Designing a minibinder against a Ycf48/Hcf136-like protein

The target is a protein from a Poribacteria bacterium, annotated as containing a domain like that of the photosystem II assembly factor Ycf48/Hcf136. The sequence used may be just one domain of it. The site is a face of β-strands and adjoining loops near its C-terminal end.

Target sequence: MRSREGETWHALTDTDGCPLLMDQIATDGSTFYGVCASGVYQVDNRTNTWKQIAPEIPYTVTSLAVDRNTLYVGTKHNGIFRFQRNN

Starting binder, 75 residues: MLEPLKPKKIEDGEIPKIIKENRLILVNSYFDEDTGKYYLNLLVEIAPGKPQVYTYETDDEKRIEEIEKLVKEVQ

Predicted structure:
Amino acid sequence: MRSREGETWHALTDTDGCPLLMDQIATDGSTFYGVCASGVYQVDNRTNTWKQIAPEIPYTVTSLAVDRNTLYVGTKHNGIFRFQRNN
Amino acid sequence: MLEPLKPKKIEDGEIPKIIKENRLILVNSYFDEDTGKYYLNLLVEIAPGKPQVYTYETDDEKRIEEIEKLVKEVQ
């Protein structure tokens, strides 16, 4: 996900300041979730950074959906994975 | 923790009922060059809090496109 600042578009970074470009993004209306090569992330709205919430999925990700407190990640050859957030 | 969902294989005739009777959470499709087939995965909620993945395979790309259109019309 990118945010606009001044005249340029910037990719949001992880908590270490490393820019992340997501392959798939989804929202629950309150925040954004993303999946990329290094794992599954949620935007921390306080800091506008990607916070990692799940480790790398070792498959090609083709889709991402949010349903209440659960993320669903679709993959090319290995089906659909579920990640339930505790809270 | 990431956990895989167990798919259930379905036939074409089951698809309209599944997408009309259940809340759809996620659809994905792909072509597998090793098998030469197209695959469609439908993730639905069959009861409150109970997700189910259905998998359909076919040689017919046009059929995948028709099903994805049907999904958009129903959902």
């Amino acid at each position: 996900m990118r945010s606009r600042e001044g005249e340029t578009w910037h990719a949001l970074t992880d908590t270490d300041g490393c820019p992340l470009l997501m392959d798939q993004i989804a929202t629950d209306g309150s925040t954004f979730y993303g999946v990329c090569a290094s794992g599954v992330y949620q935007v921390d709205n306080r800091t506008n950074t990607w916070k990692q919430i799940a480790p790398e999925i070792p498959y090609t990700v083709t889709s991402l959906a949010v349903d209440r407190n659960t993320l669903y990640v679709g993959t090319k050859h290995n089906g659909i994975f579920r990640f339930q957030r505790n809270n | 923790m990431l956990e895989p969902l167990k798919p259930k294989k379905i036939e074409d005739g089951e698809i309209p009922k599944i997408i009309k009777e259940n809340r759809l959470i996620l659809v994905n499709s792909y072509f597998d060059e090793d098998t030469g087939k197209y695959y469609l995965n439908l993730l639905v909620e069959i009861a409150p809090g109970k997700p189910q993945v259905y998998t359909y395979e076919t040689d017919d790309e046009k059929r995948i496109e028709e099903i994805e259109k049907l999904v958009k019309e129903v959902q």

The target's strands present Thr62, Ser63, Ala65, Tyr72, Ile80, Phe81 and Arg82, with Asp67 and Arg68 on one flank and Lys76 and His77 on another. The binder meets them with its N-terminal loop and three strands. Nothing here is measured: the structures are predictions, and each effect on binding is a judgement computed from the modelled interface. Every mutant is compared with the parent sequence, meaning the best design up to that point.

1. With valine in place of Leu43 and isoleucine in place of Pro51, the modelled interaction gets stronger. Binder Val43 still lies against target Tyr72 and Ile80, and Ile51, like the proline, rests on Tyr72. Elsewhere, binder Asn28 gains a hydrogen bond to target Ser63, and Ile25 reaches Asp67. Both new residues are β-branched, which suits their strands and may seat the sheet better, though their contributions cannot be separated. This mutant becomes the parent sequence.

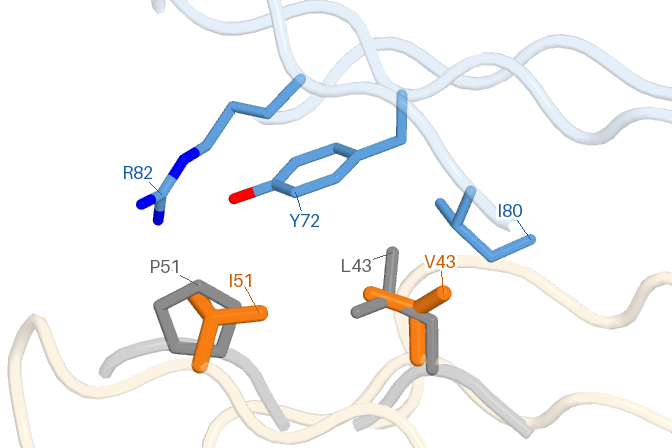
Valine in place of Leu43 and isoleucine in place of Pro51 near target Tyr72, Ile80 and Arg82, with old side chains gray, new ones orange and target residues blue. Each close-up shows one of several predicted models, with close polar atoms joined by dashes; the description keeps to bonds found in a majority of the models.

2. Leucine in place of Tyr30, together with lysine in place of Val43, is predicted to weaken binding greatly. In the parent sequence, Tyr30 lies along target Lys76 and His77 and hydrogen-bonds to the His77 backbone, while Val43 covers Tyr72 and Ile80. The mutant cannot be placed reliably on the target, so its contacts are unknown. Losing the hydroxyl or pushing a charge into a hydrophobic patch could each be responsible.

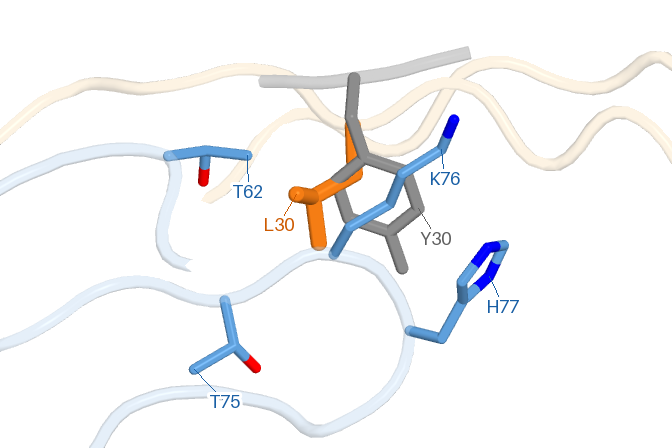
Leucine in place of Tyr30, overlaid on the earlier design's pose, with target Thr62, Thr75, Lys76 and His77.

3. Tyrosine in place of Pro4 and aspartate in place of Asn41 are predicted to strengthen binding. The partners stay the same: target Phe81 for loop position 4, and Ile80 for position 41 on the second strand. Binder Glu3 now also lies against target Arg82. An aromatic ring plausibly offers Phe81 more surface than proline does, but the aspartate may contribute too. Both substitutions join the parent sequence.

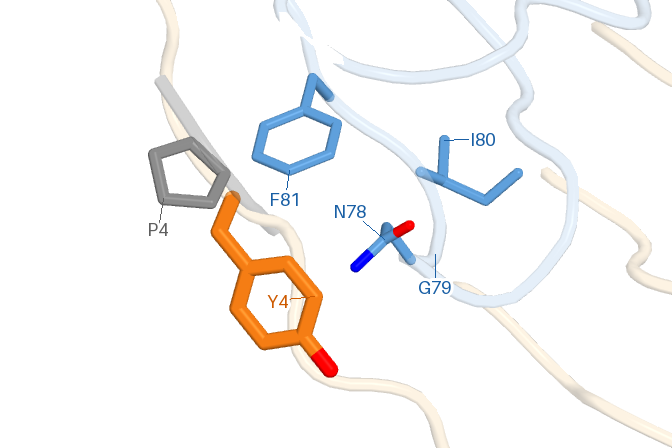
Tyrosine in place of Pro4, with target Asn78, Gly79, Ile80 and Phe81.

4. Lysine in place of Glu11 and valine in place of Ile51 leave the modelled interaction about the same. Loop position 11 has no lasting contact with the target in either form. Valine keeps the contact with target Tyr72, suggesting that a smaller β-branched residue is enough there. The parent sequence is kept.

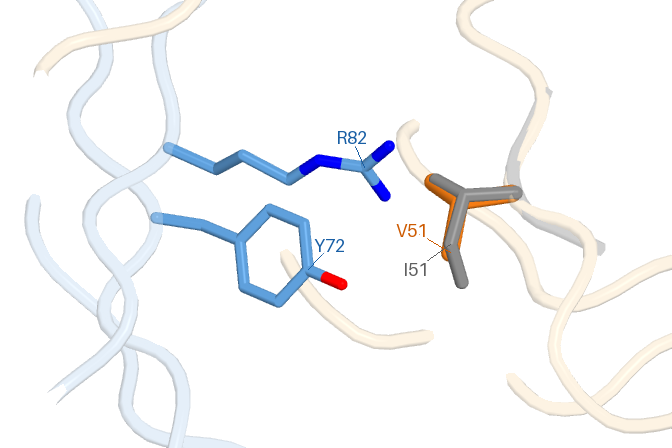
Valine in place of Ile51, with target Tyr72 and Arg82.

5. Predicted binding hardly moves with serine in place of Met1 and arginine in place of Lys17. The binder's first residue only grazes target Arg82 and Phe83, before and after, and helix position 17 makes no consistent contact. Neither substitution is retained.

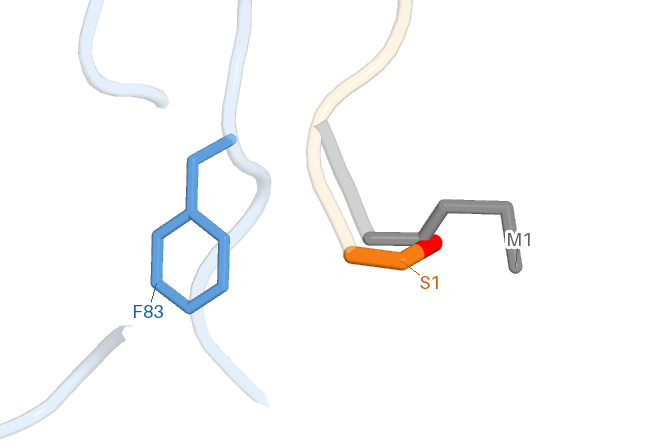
Serine in place of Met1, with target Phe83.

6. Given aspartate in place of Glu3 and tyrosine in place of Arg23, the modelled interaction gets much weaker. Asp3 preserves both the backbone hydrogen bond and the salt bridge to target Arg82. On the first strand, however, Arg23 had formed a salt bridge with target Asp67, which the uncharged tyrosine merely brushes. That lost pairing is the likelier cause, though it is not tested alone.

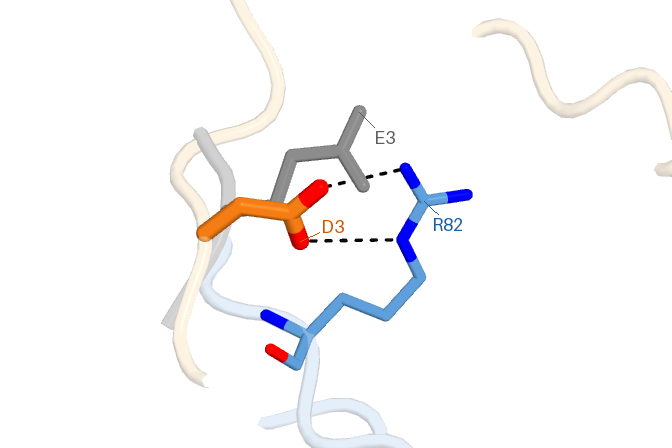
Aspartate in place of Glu3, with target Arg82.

7. Glycine in place of Glu3 with serine in place of Asp32 is predicted to weaken binding. Glycine keeps the backbone hydrogen bond to target Arg82 but has no side chain to pair with it. Ser32, on the first strand, loses the aspartate's hydrogen bond to target His77 and is left almost out of reach. Either loss, or glycine's flexibility, may matter.

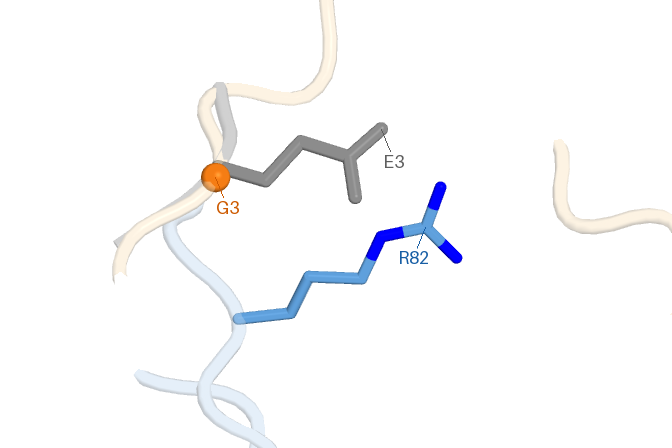
Glycine in place of Glu3, with target Arg82.

8. A large drop in predicted binding follows leucine in place of Glu3 and glycine in place of Leu26. Leu3 retains only the backbone bond to target Arg82. Leu26 had reached from the first strand into the middle of the site, against target Ser63, Leu64, Ala65, Tyr72 and Ile80, and glycine holds none of these contacts. The gap in the hydrophobic centre probably explains much of the drop.

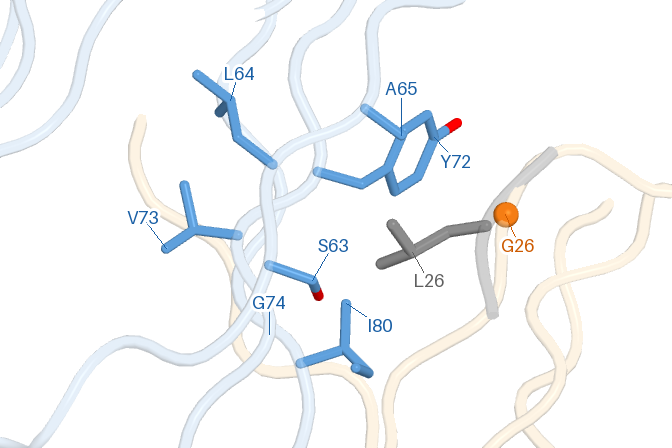
Glycine in place of Leu26, with target Ser63, Leu64, Ala65, Tyr72, Val73, Gly74 and Ile80.

9. The modelled interaction gets far weaker with leucine in place of Asn28 and isoleucine in place of Val53. The asparagine hydrogen-bonds to target Thr62, Ser63 and the Thr75 backbone. Leucine, though similar in size, has no polar group and keeps contact only with Gly74. On the third strand, Ile53 meets target Ile80 less well than valine did. The lost polar network seems the larger change.

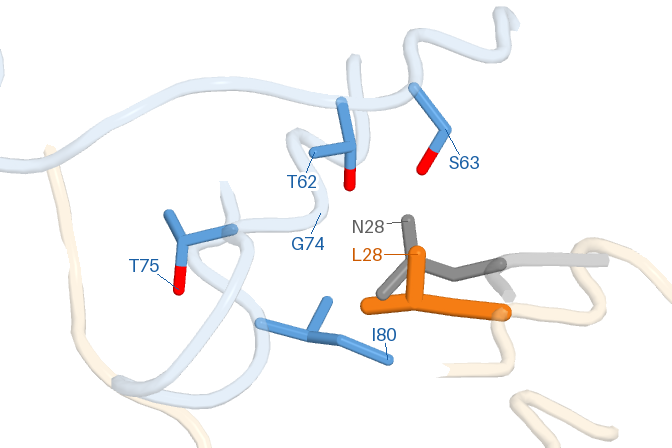
Leucine in place of Asn28, with target Thr62, Ser63, Gly74, Thr75 and Ile80.

10. Phenylalanine in place of Leu26 and lysine in place of Asp32 are predicted to weaken binding sharply. The ring still meets target Ala65, Tyr72 and Ile80 but not Ser63 or Leu64, so shape may count here as well as hydrophobicity. Lys32 gives up the hydrogen bond to target His77. That flank loosens further as binder Tyr30 leaves His77 and Glu33 loses its salt bridge to target Lys76.

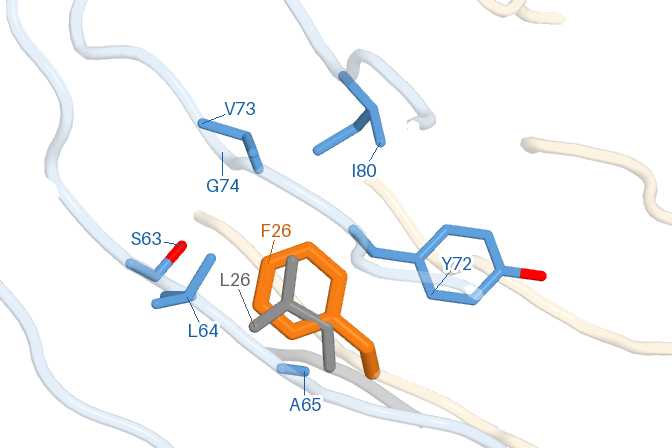
Phenylalanine in place of Leu26, with target Ser63, Leu64, Ala65, Tyr72, Val73, Gly74 and Ile80.

11. With glutamine in place of Leu5 and tyrosine in place of Glu45, the modelled interaction gets much weaker. Gln5 keeps the backbone hydrogen bond to target Ile80 and still touches Ile80 and Arg82, but lets go of Tyr72. Tyr45, on the second strand, cannot reproduce the glutamate's salt bridge to target Arg68. A hydrophobic contact and a charge pair vanish together, so the cost may be shared.

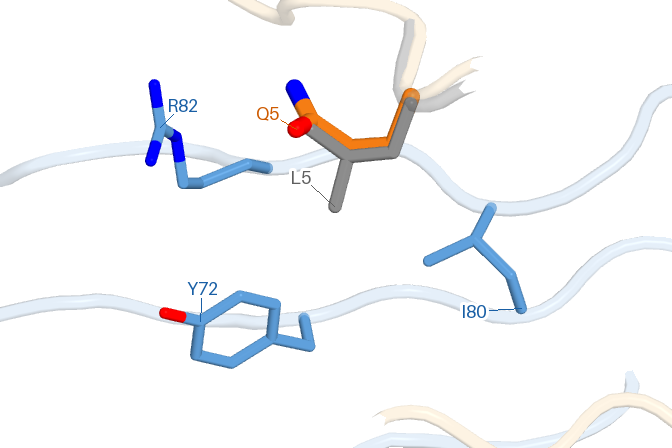
Glutamine in place of Leu5, with target Tyr72, Ile80 and Arg82.

12. Glutamine in place of Tyr4 plus phenylalanine in place of Ile51 is predicted to weaken binding severely. Gln4 stays against target Phe81 and even adds a hydrogen bond to the Asn78 backbone. Phe51 only skims Tyr72 and its neighbours, and binder Leu5 also loses Tyr72. The ring may be too bulky for this spot, although removing the aromatic residue at position 4 could also hurt.

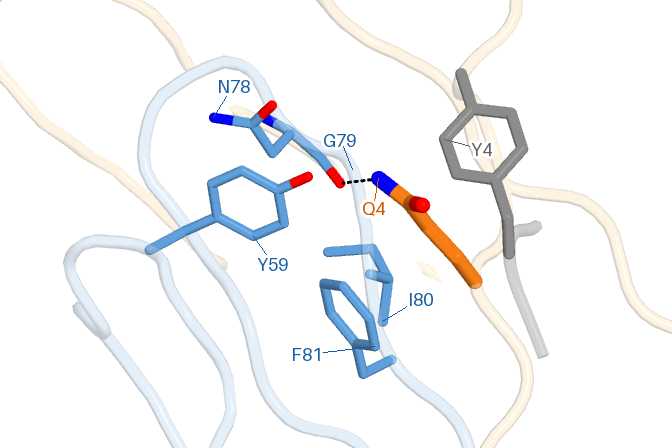
Glutamine in place of Tyr4, with target Tyr59, Asn78, Gly79, Ile80 and Phe81.

13. Tyrosine in place of Glu3 and leucine in place of Ile51 make the modelled interaction far weaker. Tyr3 keeps the backbone bond to target Arg82 but loses the side-chain contact and salt bridge, while Leu51 still rests on target Tyr72. The contacts do not readily explain so large an effect. Leucine's lack of β-branching is one possible factor.

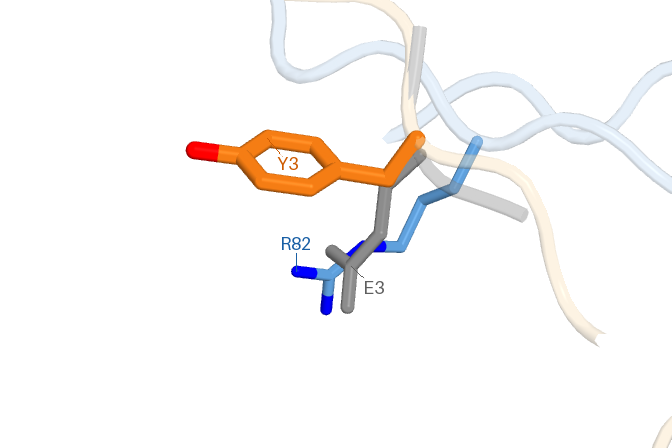
Tyrosine in place of Glu3, with target Arg82.

14. Predicted binding weakens with asparagine in place of Arg23 and tryptophan in place of Glu45. Asn23 makes no lasting contact, and Trp45 leans on target Arg68 without pairing with its charge. The salt bridges to target Asp67 and Arg68 are both gone. The tryptophan contact, and the removal of Arg23's positive charge from beside Arg68, apparently do not compensate.

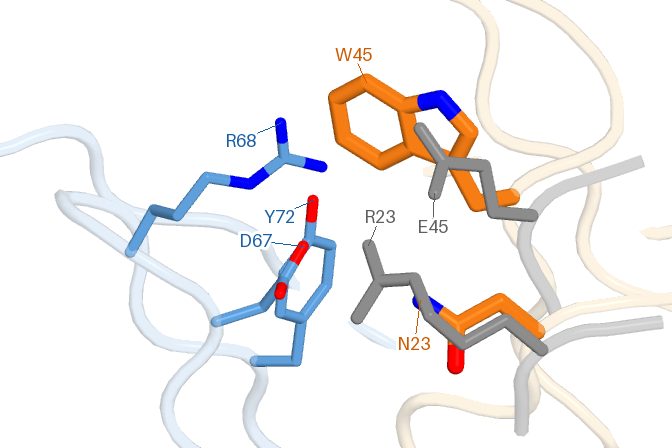
Tryptophan in place of Glu45 and asparagine in place of Arg23, with target Asp67, Arg68 and Tyr72.

15. Phenylalanine in place of Met1 and tryptophan in place of Phe31 have no clear effect on the modelled interaction. Position 1 stays at the fringe of target Arg82 and Phe83, and first-strand position 31 at the fringe of Lys76. Added bulk finds no new contact, and the parent sequence stands.

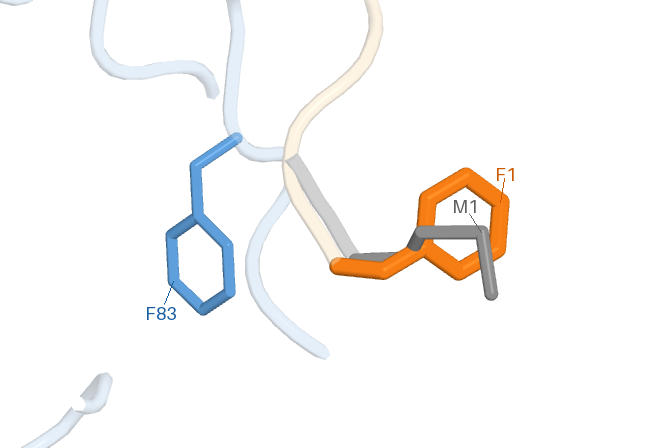
Phenylalanine in place of Met1, with target Phe83.

16. With lysine in place of Glu3 and tryptophan in place of Tyr4, the modelled interaction is essentially unchanged. Lys3 keeps the backbone bond to target Arg82 but turns a salt bridge into a meeting of like charges. Trp4 lies against target Phe81 and hydrogen-bonds to the Asn78 backbone. Either the salt bridge matters little or the tryptophan offsets its loss. Neither substitution is carried forward.

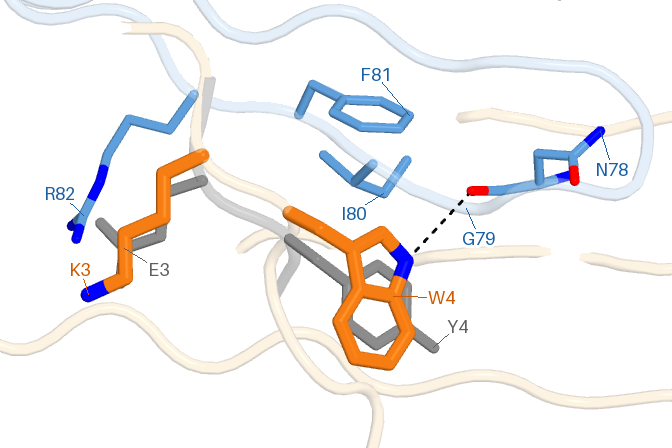
Lysine in place of Glu3 and tryptophan in place of Tyr4, with target Asn78, Gly79, Ile80, Phe81 and Arg82.

17. Isoleucine in place of Leu5 and asparagine in place of Arg23 are predicted to weaken binding greatly. Ile5 keeps target Tyr72, Arg82 and the backbone bond to Ile80, but no longer nestles against Ile80. Asn23 again forfeits the salt bridge to target Asp67. Mutant 14 also carries Asn23 and loses less, which hints that leucine's shape matters at position 5.

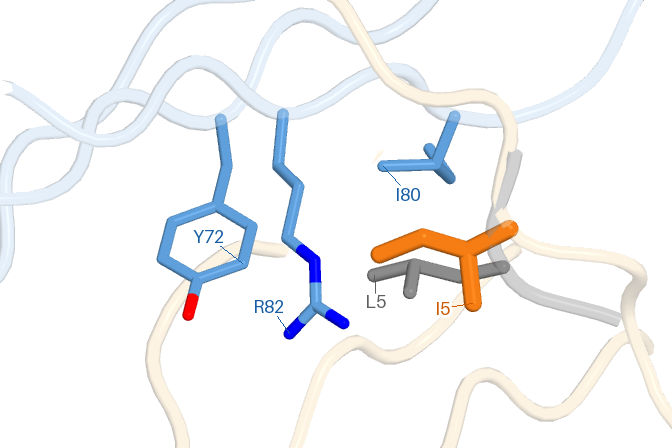
Isoleucine in place of Leu5, with target Tyr72, Ile80 and Arg82.

18. The modelled interaction gets weaker with aspartate in place of Glu3 and valine in place of Leu5. Asp3 holds its backbone bond and salt bridge to target Arg82, though it no longer lies against that residue. Val5 keeps its backbone bond and touches Arg82, but its side chain appears too short for target Tyr72 and Ile80.

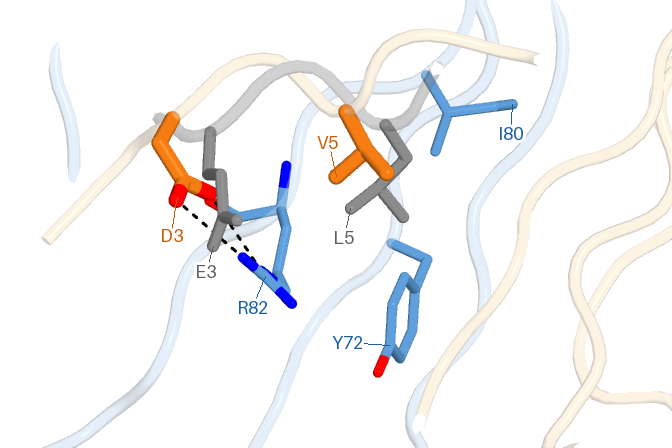
Aspartate in place of Glu3 and valine in place of Leu5, with target Tyr72, Ile80 and Arg82.

The best design overall is mutant 3, which carries Tyr4, Asp41, Val43 and Ile51. It is predicted to bind far more strongly than the starting binder, and its interface is modelled with confidence.

Final sequence: MLEYLKPKKIEDGEIPKIIKENRLILVNSYFDEDTGKYYLDLVVEIAPGKIQVYTYETDDEKRIEEIEKLVKEVQ

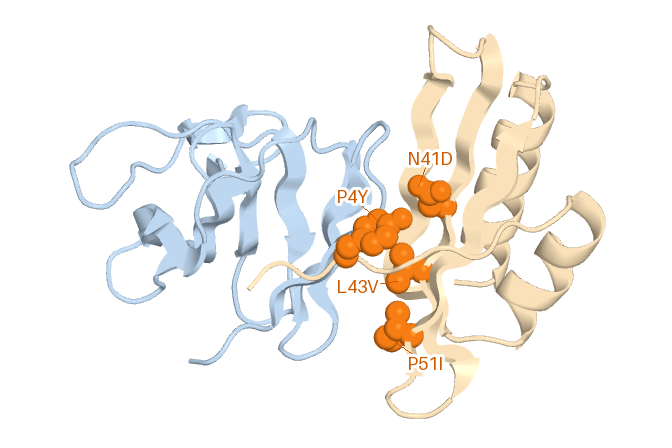
The whole final complex, with the target pale blue, the binder pale orange and the side chains that differ from the start as orange spheres.

Because the substitutions come in pairs, what this target wants is inferred position by position. At the centre, the predictions favor well-fitted aliphatic side chains over target Tyr72 and Ile80: leucine at binder positions 5 and 26, valine at 43 and 53, and isoleucine or valine at 51. In the N-terminal loop, they favor an aromatic residue at 4 against target Phe81, while the backbone at 3 and 5 bonds to Arg82 and Ile80. Glutamate suits position 3, though its charge may be dispensable alongside Trp4.

Around that centre, the predictions favor matched polar groups: binder Asn28 for target Thr62, Ser63 and Thr75, Tyr30 and Asp32 for the Lys76–His77 loop, and Arg23 and Glu45 for Asp67 and Arg68. Binder positions 1, 11, 17 and 31 tolerate the changes tried. The things to avoid are a gap or a ring at 26, lysine at 43, phenylalanine or leucine at 51, a polar or β-branched residue at 5, and replacements that strip away the surrounding hydrogen bonds and salt bridges.